An arginine in a surface loop stood out at the binding site of the target, a bacterial DUF433 domain-containing protein. Beside it lay a helical surface bearing a phenylalanine and a glutamate, and farther along was the target's last helix. The binder was a 94-residue minibinder. All structures were modeled rather than measured, so every effect on binding described here is a prediction.

Target sequence: MVTTGSGSELIVRKPRVQGGEPVIRGTRVPVRSIVIATQEYDGDLARVAHAFTIDEAAVRAALAYYERHTADIDRSIWEHEQAALS

Starting binder sequence: SNKVKKIIKKLEESDDIDDLAELLEKIKDGKDVDEDDISKVFKIVQKKARSKLPKKDFKKIYRVVQREYDMGPGKDAAKVLKNFLEMVKEKLKQ

Modelled complex:
Amino acid sequence: MVTTGSGSELIVRKPRVQGGEPVIRGTRVPVRSIVIATQEYDGDLARVAHAFTIDEAAVRAALAYYERHTADIDRSIWEHEQAALS
Amino acid sequence: SNKVKKIIKKLEESDDIDDLAELLEKIKDGKDVDEDDISKVFKIVQKKARSKLPKKDFKKIYRVVQREYDMGPGKDAAKVLKNFLEMVKEKLKQ
């Protein structure tokens, strides 16, 4: 039995998880957080995966999602930083 | 729900880190605590903590706490926020 889209299945939205933000399936880890951590670790994806206790494949899926949804994720990053750092 | 909303009001009225931490002890995550209430608690605690530290120091603590919040189930949000306040207290002692 083959399920639909492997990449899209790994990144999901659920209304009660992170306010509906795209997250890694089975976790509460939003794509937003992977993008931020990737910047903090200078692109070291293995270190990002270790920090969130997820597979590096999931990190790559989140970053691929970001490439397809850049404005959406950038807005989410900005909104969270304004709430936290203003 | 109603208990969490009463706690939110008390959080808004308090400025002391120890009082904030005590109030957070009263939050029990579960079916009665929705994401909107927890998000509001998080924002209030962030704002109170933000005022106590230089922006640079707060940013570092915030990123650690946000990562912990992302990794835990939603029902552990109060525990993450209590840890956040402890980190702020430790920084203030320096």
């Amino acid at each position: 039995m083959v399920t639909t889209g492997s990449g899209s299945e790994l990144i999901v939205r659920k209304p009660r998880v992170q306010g509906g933000e795209p997250v890694i399936r089975g976790t509460r880890v939003p794509v937003r957080s992977i993008v931020i951590a990737t910047q903090e670790y200078d692109g070291d994806l293995a270190r990002v995966a270790h920090a969130f206790t997820i597979d590096e494949a999931a990190v790559r899926a989140a970053l691929a999602y970001y490439e397809r949804h850049t404005a959406d994720i950038d807005r989410s990053i900005w909104e969270h930083e304004q709430a936290a750092l203003s | 729900s109603n208990k969490v909303k009463k706690i939110i009001k008390k959080l808004e009225e308090s400025d002391d880190i120890d009082d904030l931490a005590e109030l957070l002890e009263k939050i029990k995550d579960g079916k009665d605590v929705d994401e909107d209430d927890i998000s509001k608690v998080f924002k209030i605690v962030q704002k109170k903590a933000r005022s106590k530290l230089p922006k640079k120091d707060f940013k570092k603590i915030y990123r650690v706490v946000q990562r912990e919040y992302d990794m835990g189930p939603g029902k552990d949000a109060a525990k993450v926020l209590k840890n956040f306040l402890e980190m702020v207290k430790e920084k203030l002692k320096q």

Initially, the binder's fourth helix supplied most of the interface, running from target L85, past target E40 and F52, to target R28, the loop arginine. Each design was made from, and compared with, the best sequence then available, called the parent sequence. All mutations were in the binder.

Judged against the parent sequence, the R67->I design had a looser predicted hold on the target. The arginine, in helix 4, had packed against target F52. With isoleucine there, the complex could not be modeled reliably, which left the cause unclear. The mutation was dropped.

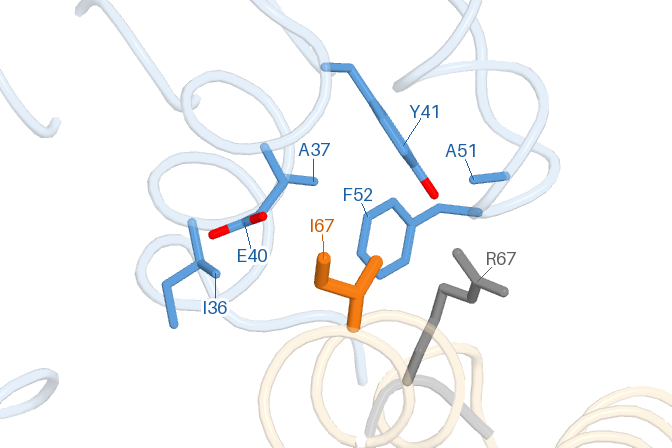
R67->I near target E40, Y41, A51 and F52, with the old side chain gray, the new one orange and target residues blue. In every panel, a dashed line is a polar contact in that particular model; a bond that most other predictions lack is treated as absent in the text.

When K55->F, K59->Y and Y69->W were combined in helix 4, predicted binding suffered. Both lysines had rested on target L85, while the tyrosine had lain against target R28 and made a backbone hydrogen bond to it. No dependable binding mode emerged to implicate any one of the new aromatics, and none was kept.

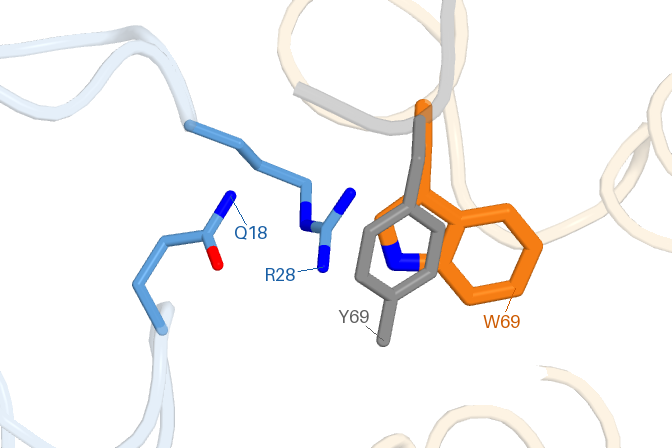
Y69->W beside target Q18 and R28.

The effect of Y62->K was to leave predicted target engagement comparable to that of the parent sequence, which was retained. Lysine packed on target A84 as tyrosine had, and binder K47 gained contact with target S86. This helix 4 position apparently needed no ring to cover so small a partner.

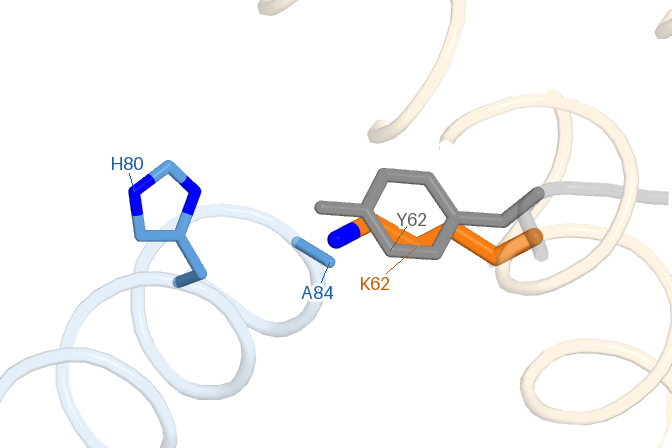
Y62->K beside target H80 and A84.

The M71->K design was predicted to bind more strongly and became the parent sequence. Methionine, at the end of helix 4, had packed on target F52. Lysine kept that contact and added a hydrogen bond to the backbone of target A51, although binder Q46 left target A84. A long aliphatic stem with a polar tip plausibly suited a ring bordered by accessible backbone.

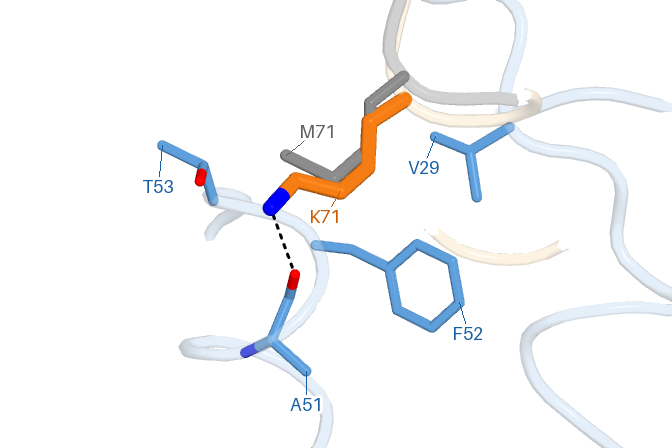
M71->K among target V29, A51, F52 and T53.

Under D70->L, predicted affinity moved sharply downward, and the mutation was discarded. The helix 4 aspartate had hydrogen-bonded to target Q18 and S33 while packing on target P30. The leucine design had no credible pose. Leucine is similar in shape but cannot accept side-chain hydrogen bonds, suggesting that this spot depended on polar pairing.

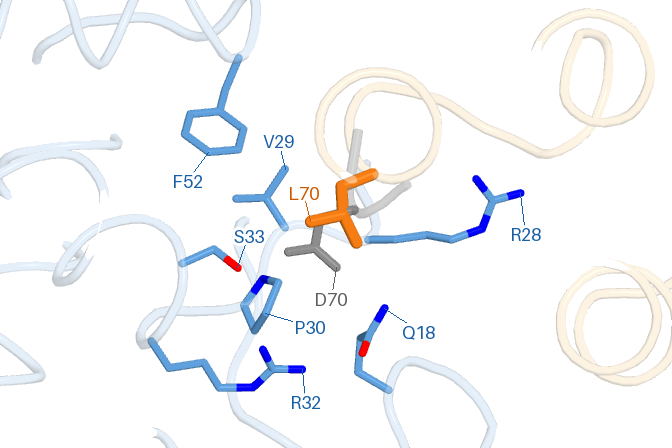
D70->L among target Q18, R28, P30 and S33.

With E35->D, F58->V and Y69->D in place, the binder was predicted to fall far short of the parent sequence, which stood. Binder E35, in helix 3, had formed a salt bridge with target R28, binder Y69 had packed on that arginine, and binder F58 had met target L85. Losing the rings may have outweighed any benefit of another acid near the arginine, but the uncertain model could not show this.

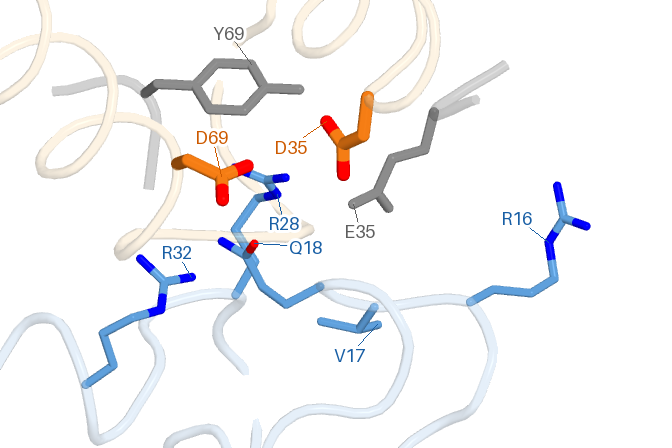
E35->D and Y69->D, laid onto the earlier design's pose, near target R16, Q18 and R28.

The design carrying E35->D, Y69->F and G72->A had a firmer predicted hold and became the parent sequence. The shorter acid kept the salt bridge to target R28, packed on target V17 and hydrogen-bonded to the backbone of target Q18. Binder F69 kept the backbone hydrogen bond to target R28 but not the packing. In the following loop, binder A72 made a backbone hydrogen bond to that arginine, which glycine had only grazed. Binder Q46 also returned to target A84. Credit could not be divided, but E35->D was evidently tolerable in this company.

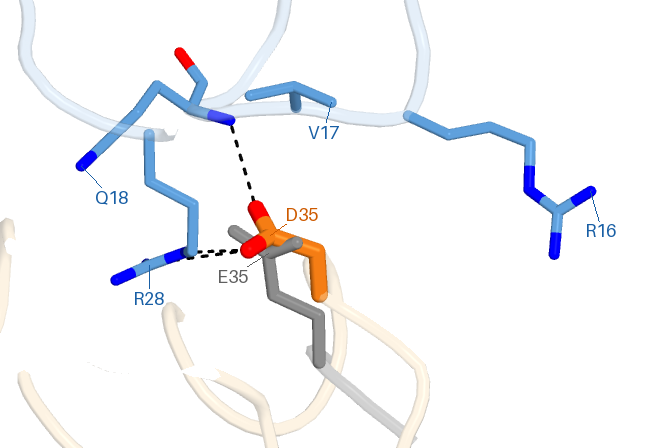
E35->D beside target R16, V17, Q18 and R28.

In the case of R63->M, predicted binding suffered greatly, and the arginine was retained. From helix 4 it had packed on target E40 and formed a salt bridge with it, whereas methionine only brushed target I36 and E40. Binder F58 also left target L85, and a new salt bridge from binder D34 to target R16 did not compensate. Methionine seemed to give up the charge pair without supplying packing in return.

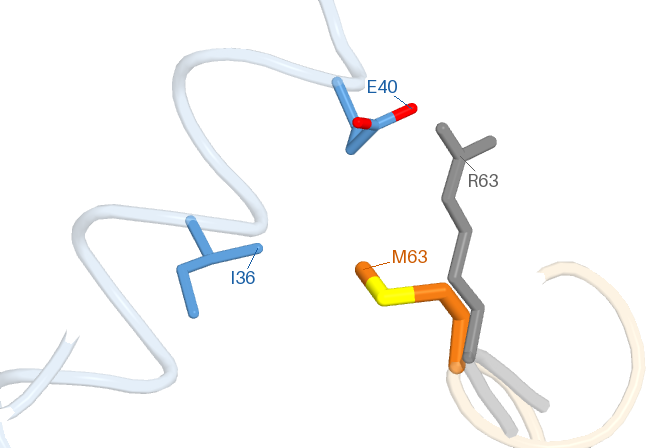
R63->M beside target I36 and E40.

K43->Y improved predicted target engagement and was carried forward. The helix 3 lysine had made no lasting contact, but tyrosine packed on target A83, probably by extending a broad surface toward the target's last helix. Elsewhere, binder D34 paired with target R16 and binder F69 settled against target R28.

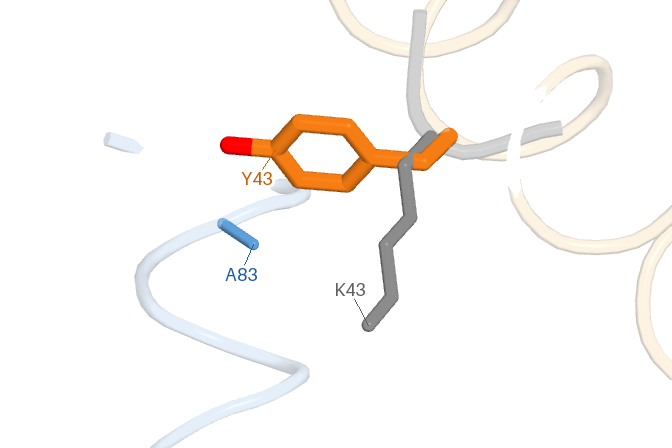
K43->Y beside target A83.

Made on this newer background, the R67->I design was predicted to bind more strongly than the parent sequence, which it replaced. Arginine had packed on target F52 and formed a salt bridge with target E40; isoleucine instead packed on target A51 and F52, a natural setting for a nonpolar side chain. Binder R63 gained contact with target I36 and binder D70 a backbone hydrogen bond to target R28, while binder F69 lost its packing there. The contrast with the first design suggested that isoleucine depended on the intervening mutations, perhaps because they secured the pose.

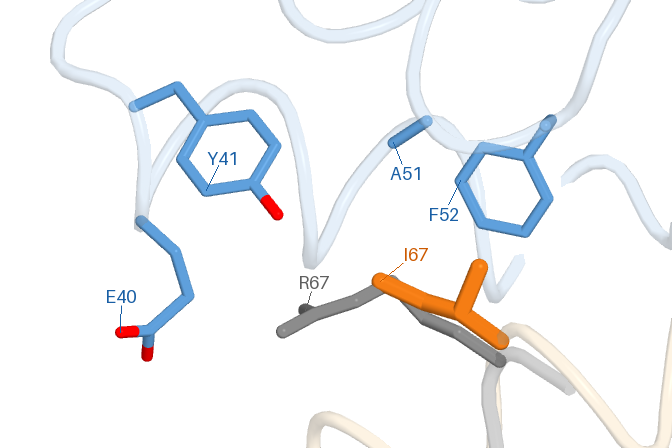
R67->I near target E40, Y41, A51 and F52.

Under P73->I, predicted affinity dropped steeply, so proline stayed. It had made no persistent target contact, and isoleucine merely grazed target R28. Binder F69 regained packing and binder A72 a backbone hydrogen bond with that arginine, while binder D70 lost its own. These exchanges hardly explained the drop; proline's rigidity may have shaped the loop after helix 4.

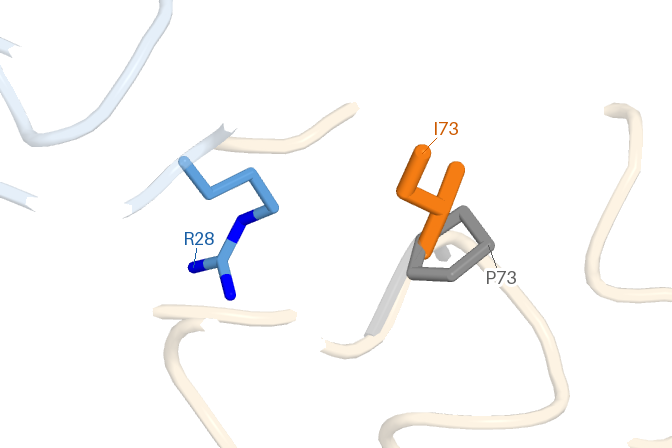
P73->I beside target R28.

With F69->Y in place, the binder was predicted to underperform the parent sequence, and phenylalanine was kept. Tyrosine preserved the backbone hydrogen bond to target R28 and added both packing and a further hydrogen bond there. Binder A72 also bonded to that arginine, but binder I67 lost target A51. Richer local contacts thus did not guarantee a gain, and the cause remained uncertain.

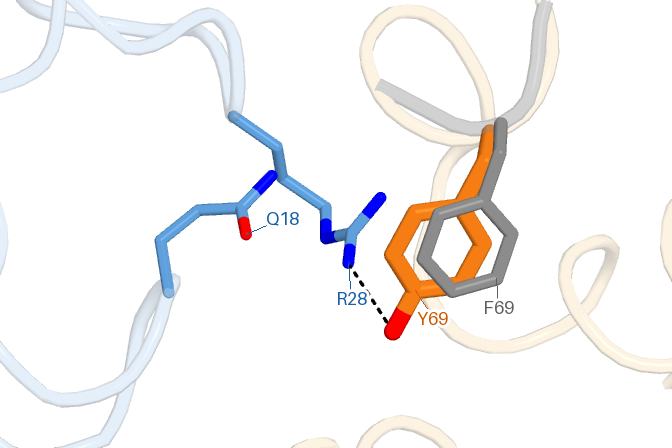
F69->Y beside target Q18 and R28.

Judged against the parent sequence, the design with F58->Q, R63->K and Q66->R had neither a firmer nor a looser predicted hold, and was not adopted. Binder K63 packed on target E40 but lacked arginine's salt bridges to target E40 and E81. Binder R66, replacing a largely idle glutamine, took over the bridge to target E40 and the packing on target I36, which may have offset the loss. Binder positions 55, 58 and 59 all left target L85, while binder Y43 and Q46 gained hydrogen bonds to target H80 and A84, respectively.

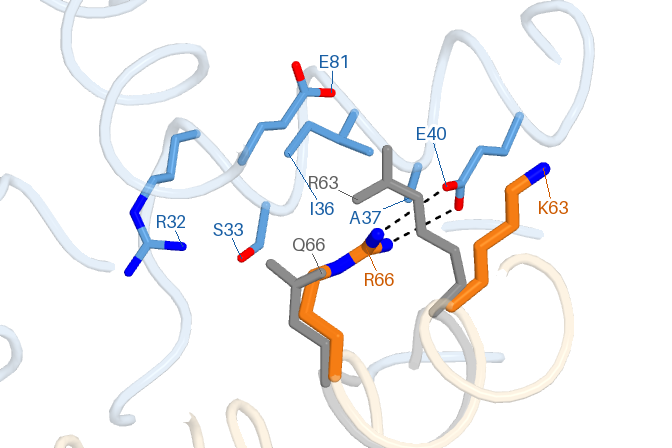
R63->K and Q66->R near target S33, I36, E40 and E81.

When K47->R, S51->K and A77->L were combined, predicted binding suffered, and all were dropped. In helix 3, binder R47 only skimmed target A83, as lysine had, and binder position 51 remained out of contact. Binder L77, in helix 5, just reached target R28. The larger side chains added little, while binder R63 lost target I36 and binder D70 its backbone hydrogen bond to target R28.

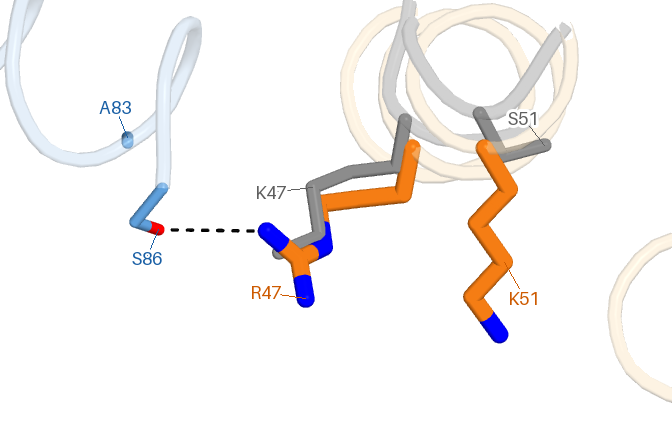
K47->R and S51->K near target A83 and S86.

Together, K55->I, I67->L and K71->A greatly reduced predicted target engagement, leaving the parent sequence in place. Binder I55 still packed on target L85, and binder L67 kept target F52 while trading target A51 for S33, I36 and A37. Binder A71 touched target F52 but lacked lysine's hydrogen bonds to target A51 and T53, a plausible though unisolated cause. Binder R63 and D70 also lost contacts, despite new hydrogen bonds from binder K47 to target A83 and S86.

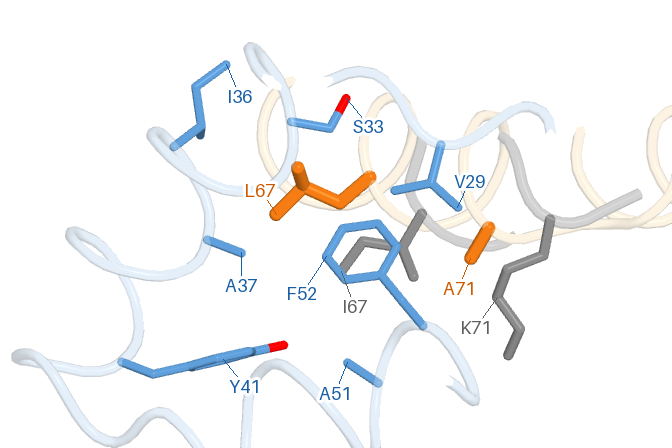
I67->L and K71->A among target S33, I36, A37, A51 and F52.

The design with Q46->R, Q66->S and L81->I was predicted to bind more strongly and became the parent sequence. In helix 3, arginine kept glutamine's packing on target A84 and reached the backbone of target H80 with a hydrogen bond. Binder S66 and I81 made no stable target contact, though indirect effects could not be excluded. Binder Y43, K47 and F69 gained packing on target H80, S86 and R28, respectively. Binder K55, F58 and K59 all released target L85, suggesting that this contact was dispensable.

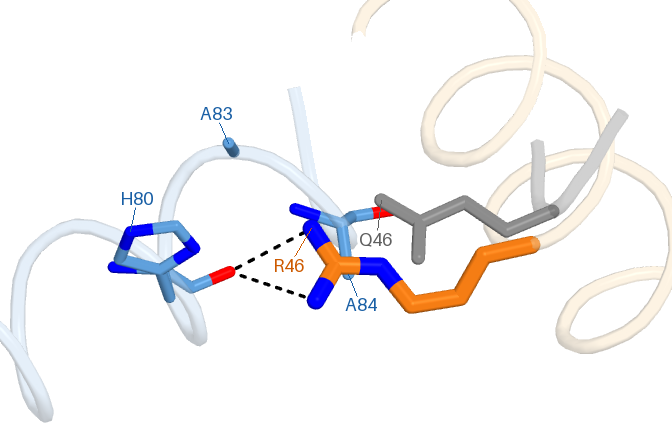
Q46->R beside target H80, A83 and A84.

Under D36->E, I67->V and F69->W, predicted affinity fell markedly, and none was carried forward. Binder E36 formed a salt bridge with target R16, where aspartate had only brushed target G19, and binder W69 kept phenylalanine's contacts with target R28. The smaller binder V67, however, held target F52 without reaching A51. Binder D35 lost its hydrogen bond to target Q18, and binder Y43 and R46 both lost target H80. Renewed packing on target L85 apparently could not repay these scattered losses.

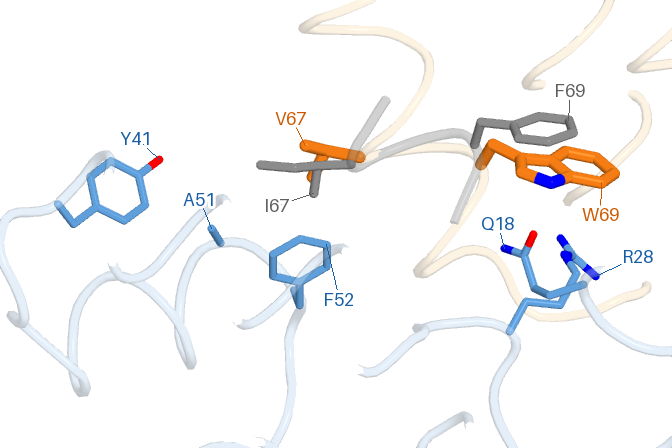
I67->V and F69->W near target Q18, R28, A51 and F52.

With R63->F in place, the binder was predicted to outperform the parent sequence and succeeded it. Arginine had formed a salt bridge with target E40 and packed on target Y41. Phenylalanine gave up the bridge but packed across target A37, E40 and Y41. Although the background had changed since methionine was tried, the contrast suggested that a broad, rigid ring could replace the charge pair where a slender, flexible chain could not.

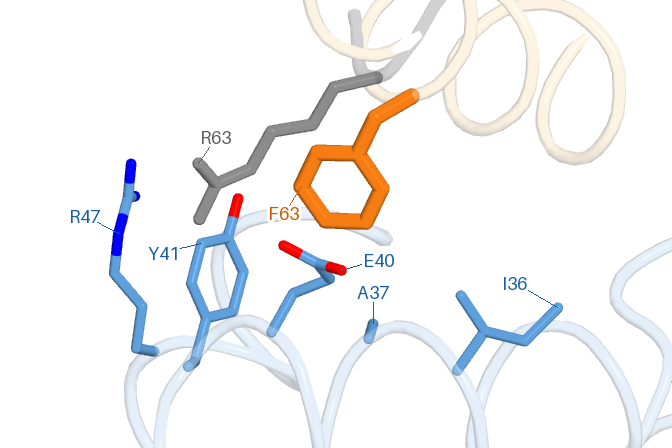
R63->F among target I36, A37, E40 and Y41.

Judged against the parent sequence, the design with R50->H, F69->L and D70->S had a far looser predicted hold and was rejected. Binder R50 had only grazed target A84 and L85, but binder F69 had engaged target R28, and binder D70 had hydrogen-bonded to target Q18 and S33 while packing on target V29 and P30. No trustworthy pose remained. The earlier leucine result made loss of the aspartate a likely contributor.

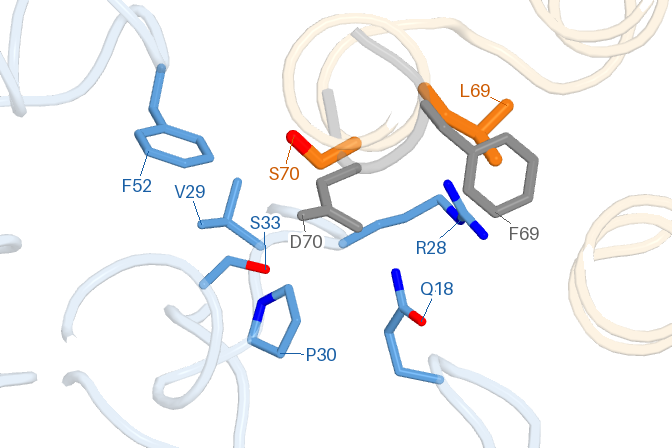
F69->L and D70->S near target Q18, R28, P30 and S33.

The R63->F design was therefore the best overall, with a confidently modeled interface and far better predicted binding than the start. It carried E35->D, K43->Y, Q46->R, R63->F, Q66->S, R67->I, Y69->F, M71->K, G72->A and L81->I.

Final binder sequence: SNKVKKIIKKLEESDDIDDLAELLEKIKDGKDVDDDDISKVFYIVRKKARSKLPKKDFKKIYFVVSIEFDKAPGKDAAKVIKNFLEMVKEKLKQ

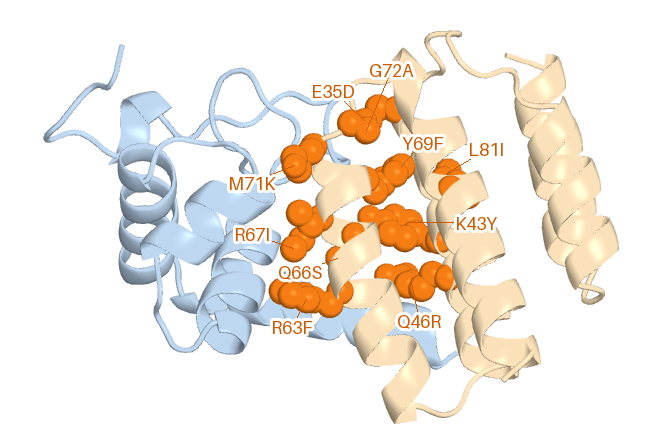
The final complex, with the target pale blue, the binder pale orange and side chains that differ from the start as orange spheres.

The predictions favored a binder that surrounded target R28 with an acid at position 35, phenylalanine at 69 and backbone hydrogen bonds from 69 and 72, with D34 paired to nearby target R16. They favored aspartate at binder position 70, between target Q18 and S33. On the helical surface, they favored an aromatic ring at binder position 63 against target A37, E40 and Y41, isoleucine at 67 against target A51 and F52 once the other contacts were established, and lysine at 71 for combined packing and hydrogen bonding. Binder Y43, R46 and K47 suited the target's end, from H80 to S86, whereas packing on target L85 appeared optional. The models argued against replacing binder D70 or P73, against methionine at 63 and against restoring tyrosine at 69. Less certainly, because these came only in combinations, they disfavored tryptophan or nonaromatic residues at binder position 69, leucine or valine at 67, and alanine at 71.